Mutating an antibody Fv against a response regulator

The target is a response regulator: MHPESRPHTCNLLLVEDQFDLANLMEQALQQEGDQVTHAYSVFDALELLDTRQFDGAVLDVELRDGVVFPVADRLAELGVPYLFVSAVYDQLVPARHRGAPFVAKPFHLEKLQRAVQHAISGSRATGSAGPDSSPRNQTPPRKTC

The starting Fv, numbered sequentially along each chain, is: VH: QVQLQESGPGLVKPSETLSLTCTVSGFPRPSRMAHWVRQAPGKGLEWLGVILSPEYTYYNTPFTSRLTISVDTSKNQFSLKLSSVTAADTAVYYCARLPDSALKHWGQGTLVTVSS VL: EIVLTQSPDFQSVTPKEKVTITCRASQSVDIFLHWYQQKPDQSPKLLIKHATELLSGIPSRFSGSGSGTDFTLTINSLEAEDAATYYCQQTFGEILTFGQGTKLEIK

All structures and binding outcomes here are computer predictions, not measurements.

Problem: Might the VH S53N/L98I candidate be expected to bind the target more poorly than the starting design?

Solution: Yes, poorer binding is expected. VH position 53, in CDR-H2, only grazes target Pro70 and Asp73 as either Ser or Asn. In CDR-H3, Ile98 keeps leucine's contact with target Phe43 and adds a backbone hydrogen bond to target Glu47. These contacts do not explain the decline. The starting design remains the template, the best design so far, on which each new candidate is built.

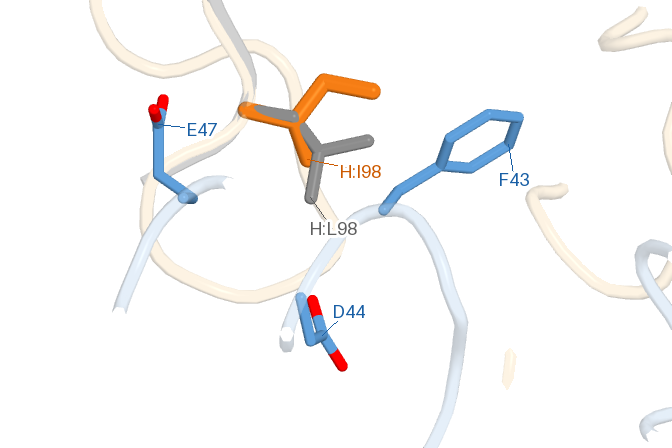
VH L98I is shown with the old side chain gray, the new one orange, and target Phe43, Asp44 and Glu47 blue. Here and below, any dashes link polar atoms that lie close in one sampled model; the discussion ignores those that don't recur across predictions.

Problem: Is the Fv predicted to be a worse binder than the template after VH L98F and VL F92L?

Solution: Yes, it is predicted to bind far worse. In the template, VH Leu98 rests on target Phe43, while VL Phe92 in CDR-L3 lies against target Arg64 and makes a backbone hydrogen bond to it. The candidate cannot be placed reliably, so crowding near Phe43 and reduced packing on Arg64 are only possible causes.

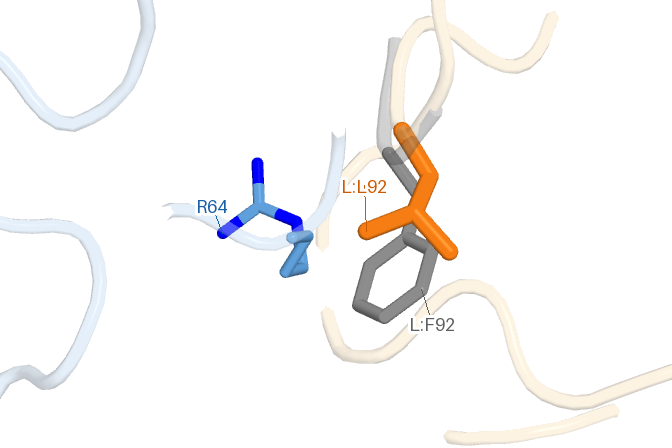
VL F92L is shown beside target Arg64.

Problem: Does VH Y56G/Y58I confer improved recognition of the target?

Solution: No, predicted recognition worsens greatly, and the binding orientation is uncertain. VH Tyr56 in CDR-H2 covers target Phe69 and Pro70 and hydrogen-bonds to target Arg96, whereas VH Tyr58 merely brushes the target loop from Asp65 to Val67. Removing the ring and hydroxyl of Tyr56 is the likelier cause, although neither mutation is tested alone.

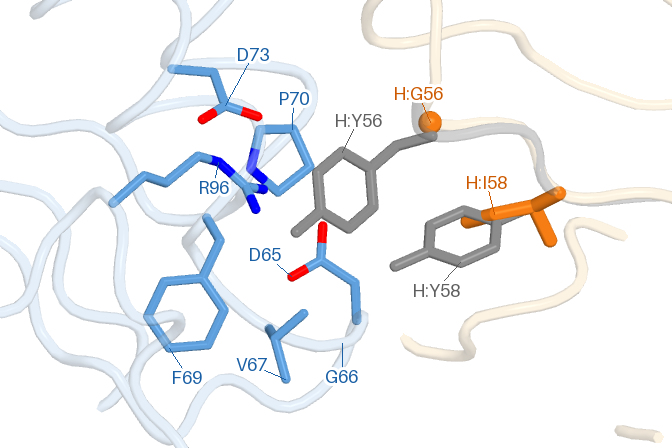
VH Y56G/Y58I is overlaid on the template's pose near target Asp65, Phe69, Pro70 and Arg96.

Problem: Might VH Y56H/L98N be expected to weaken binding?

Solution: Yes, much poorer binding is expected, with no dependable model of the complex. Histidine may be too short to reach target Arg96 as VH Tyr56 does, and VH Asn98 puts a polar amide where leucine meets the hydrophobic ring of target Phe43.

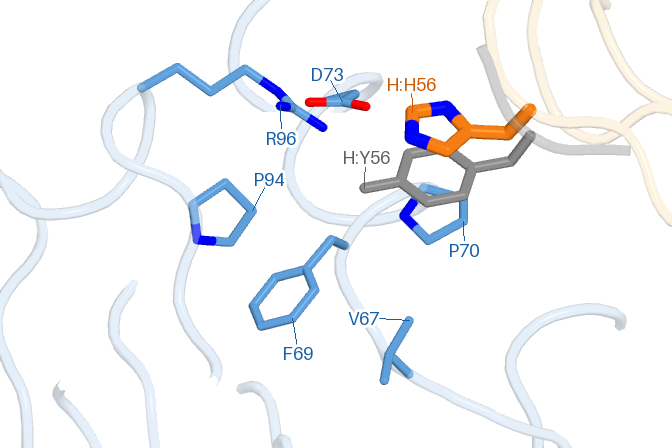
VH Y56H is overlaid on the template's pose near target Phe69, Pro70 and Arg96.

Problem: Is the Fv a worse binder than the template after VH R32V and VL F32V?

Solution: Yes, its modelled binding is far worse. VH Arg32 in CDR-H1 forms a salt bridge with target Glu77, despite lying against the like-charged target Arg74. VL Phe32 in CDR-L1 touches target Phe19, Tyr40 and Arg64. The new contacts are uncertain, but a short, neutral valine probably replaces neither the charge nor the broad ring.

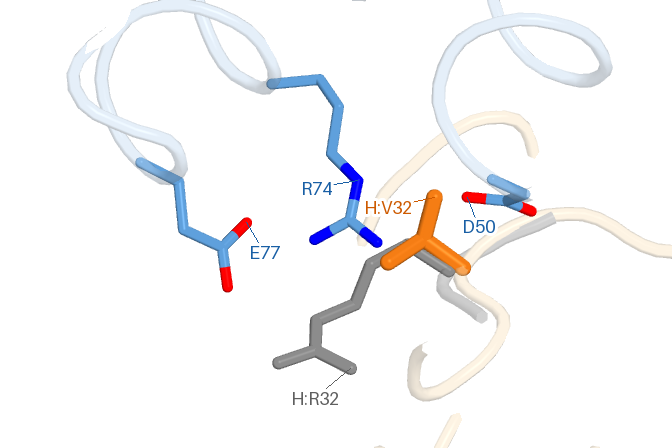
VH R32V is shown with target Asp50, Arg74 and Glu77.

Problem: Does VH R97H/L98R improve recognition of the target?

Solution: No, computed recognition falls sharply. VH Arg97 in CDR-H3 pairs with Glu47 and Asp50 on an acidic target helix, a job that the shorter, mostly neutral histidine is unlikely to do. Arginine reappears at VH position 98, but there it replaces a hydrophobic partner of target Phe43. Without a trustworthy structure, both explanations remain inferences.

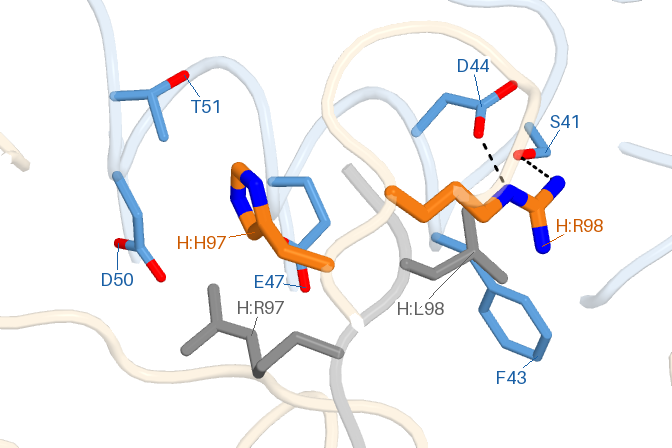
VH R97H/L98R is shown with target Phe43, Asp44, Glu47 and Asp50.

Problem: Might the VH M33R/H35V candidate be expected to bind more poorly?

Solution: Yes, it is expected to bind far more poorly, and its position on the target is unresolved. In the template's CDR-H1, Met33 lies along target Leu46 and Glu47, and His35 meets target Phe43. Although Glu47 is acidic, arginine may be hard to accommodate beside Leu46, and valine may fall short of Phe43.

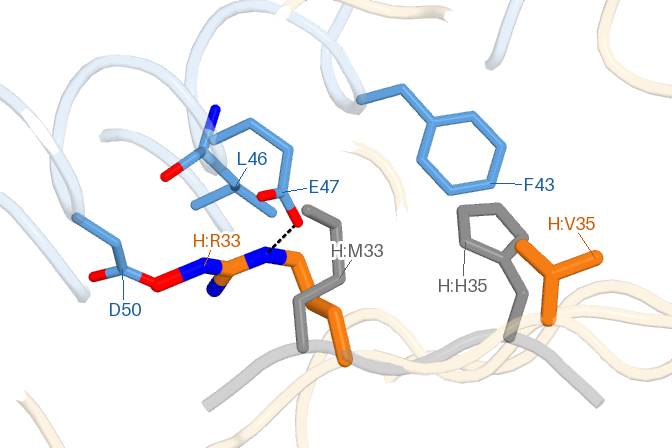
VH M33R/H35V is shown with target Phe43, Leu46, Glu47 and Asp50.

Problem: Is the Fv a worse binder than the template after VL T91S/E94G?

Solution: Yes, it is predicted to bind worse. In CDR-L3, Thr91 only skims target Arg64, while Glu94 sits against target Asp65 and Gly66. The candidate's contacts cannot be assigned with confidence, but trimming both side chains may cost packing and loosen the loop.

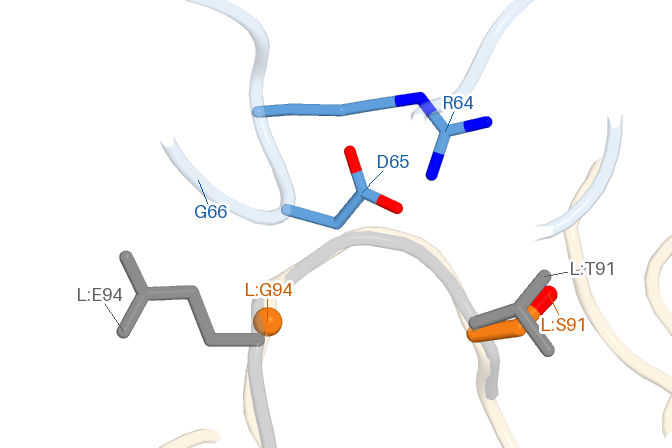
VL T91S/E94G is shown with target Arg64, Asp65 and Gly66.

Problem: Does VH S53Y/Y56W confer improved recognition?

Solution: No, predicted recognition is much worse, and no reliable arrangement emerges. VH Ser53 hardly reaches target Pro70 and Asp73, yet there may be no room for tyrosine. Tryptophan keeps VH position 56 aromatic, but alters the shape offered to target Phe69 and Pro70 and lacks the hydroxyl that could bond to target Arg96.

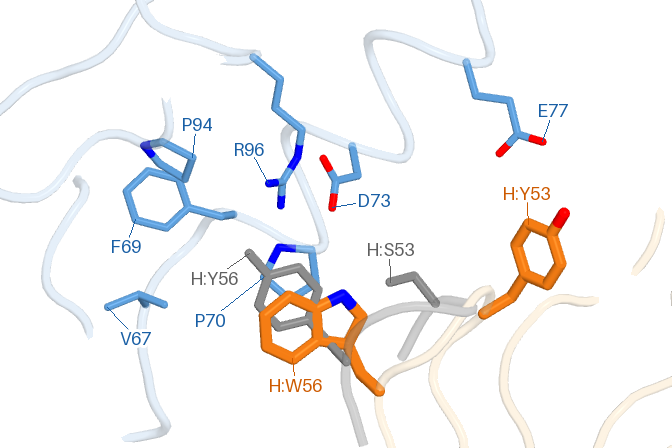
VH S53Y/Y56W is shown with target Phe69, Pro70, Asp73 and Arg96.

Problem: Might the VL F92Q/E94K candidate be expected to bind more poorly?

Solution: No; it is expected to bind better, and becomes the template. VL Gln92 gives up phenylalanine's packing on target Arg64 but keeps the backbone hydrogen bond. VL Lys94 loses glutamate's contact with target Gly66 while staying against target Asp65, and VH Met33 now also touches target Phe43. A positive charge plausibly suits Asp65 better than a negative one, although no salt bridge appears and either mutation could be responsible.

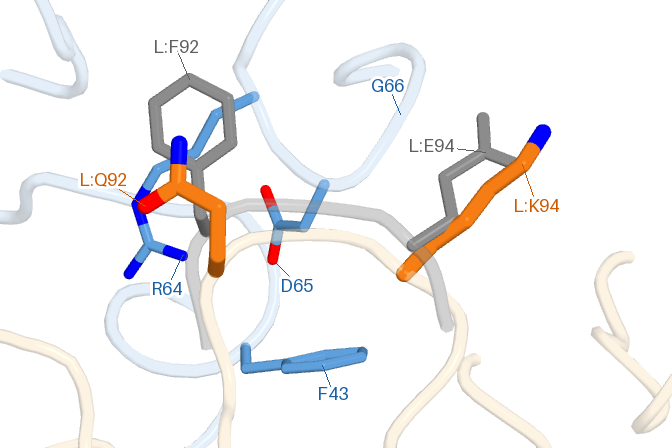
VL F92Q/E94K is shown with target Phe43, Arg64, Asp65 and Gly66.

Problem: Is the Fv a worse binder than the template after VH R29D/S53R?

Solution: Yes, computed binding is far worse, and the fit is too uncertain to inspect. VH Arg29 in CDR-H1 hydrogen-bonds to the backbone of target Leu49 and Arg52 and leans on target Leu78. Aspartate has neither that reach nor those hydrogen-bond donors. Arginine may also be too bulky at VH position 53, where the template's serine now rests on target Pro70.

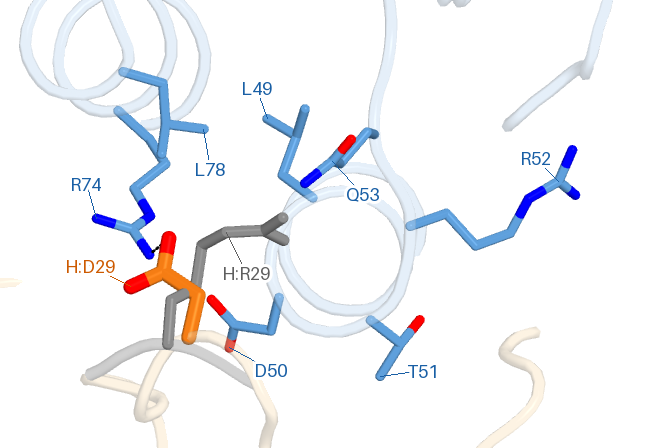
VH R29D is shown with target Leu49, Asp50, Arg52 and Leu78.

Problem: Does VH P99H with VL G93N confer improved recognition?

Solution: Yes, predicted recognition improves, and both mutations join the template. In CDR-H3, Pro99 simply touches target Glu47, whereas His99 also hydrogen-bonds to it. Meanwhile, VH Arg97 loses its salt bridge to that glutamate. VL Asn93, like the glycine before it, makes only glancing contact with target Phe43, Arg64 and Asp65. The new hydrogen bond may help, but so might an effect of Asn93 on the shape of CDR-L3.

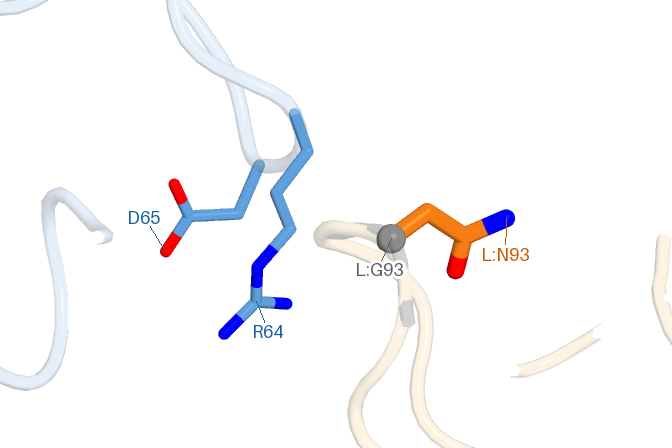
VL G93N is shown with target Arg64 and Asp65.

Problem: Might VH R32Y with VL Q92D be expected to weaken binding?

Solution: Yes, poorer binding is expected, so the template stays. VH Tyr32 removes a positive charge beside target Arg74 and still packs there, but trades the salt bridge to target Glu77 for a hydrogen bond and packing. VL Asp92 forms a salt bridge with target Arg64 in place of the backbone hydrogen bond. The lost interactions may be worth more than their replacements, though the contacts alone do not settle this.

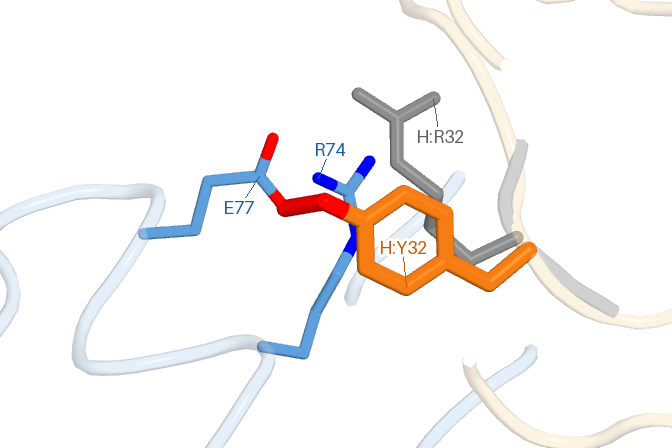
VH R32Y is shown with target Arg74 and Glu77.

Problem: Is the Fv a worse binder when VH S53N/L98I is made on the current template?

Solution: No, it is predicted to bind better, and both mutations are kept. VH Asn53 now hydrogen-bonds to target Asp73, which serine scarcely reaches, and VH Ile98 preserves the contact with target Phe43. VH Glu55 gains a salt bridge with target Arg96, and VH Pro28 touches target Asp50. The same pair lowers predicted binding in the starting design, where neither the Asp73 bond nor the Arg96 bridge forms. The intervening mutations may shift the loops enough to allow them.

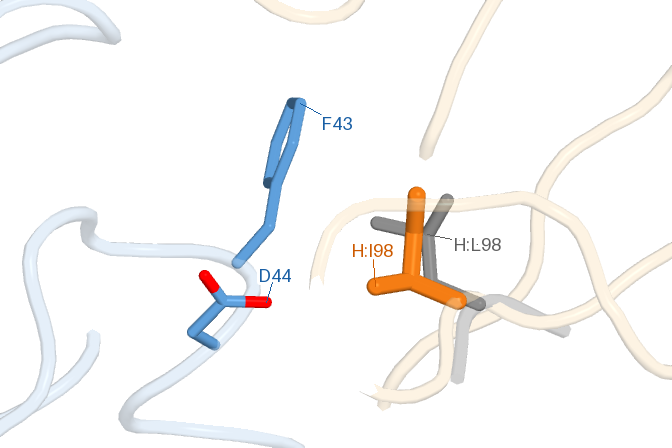
VH L98I is shown with target Phe43 and Asp44.

The best design carries VH S53N/L98I/P99H and VL F92Q/G93N/E94K. It is predicted to bind far better than the start, with moderate confidence in its modelled interface.

Its sequence is: VH: QVQLQESGPGLVKPSETLSLTCTVSGFPRPSRMAHWVRQAPGKGLEWLGVILNPEYTYYNTPFTSRLTISVDTSKNQFSLKLSSVTAADTAVYYCARIHDSALKHWGQGTLVTVSS VL: EIVLTQSPDFQSVTPKEKVTITCRASQSVDIFLHWYQQKPDQSPKLLIKHATELLSGIPSRFSGSGSGTDFTLTINSLEAEDAATYYCQQTQNKILTFGQGTKLEIK

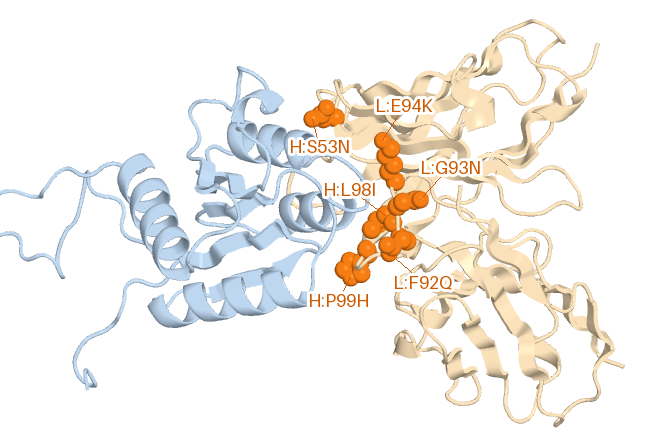
The final complex shows the target in pale blue, the Fv in pale orange, and the side chains that differ from the start as orange spheres.

Against this target, the predictions favor a largely hydrophobic cradle for target Phe43, built from VH Met33, His35, Val50, Leu52 and Ile98 with VL Leu96. The acidic helix around Phe43 suits positive or hydrogen-bonding partners: VH Arg97 and Ser31 for target Asp50, and VH Ser101 for target Asp44. Aromatic rings are favored at VH Tyr56, over target Phe69 and Pro70, and at VL Phe32, against target Phe19 and Arg64.

Around this core, the favored design uses VH Arg29 to reach the target backbone, VH Arg32 for target Glu77, and VH Asn53 for target Asp73. VL Thr91 and Gln92 make backbone hydrogen bonds to target Arg64, and VL Lys94 sits beside target Asp65.

Because all mutations come in pairs, the cautions are tentative. The predictions disfavor candidates that replace VH Tyr56 or the arginines at VH 29, 32 and 97, shrink VL Phe32, or disturb VH Met33 and His35. They also disfavor those with a bulky residue at VH 53, or an aromatic, polar or charged one at VH 98.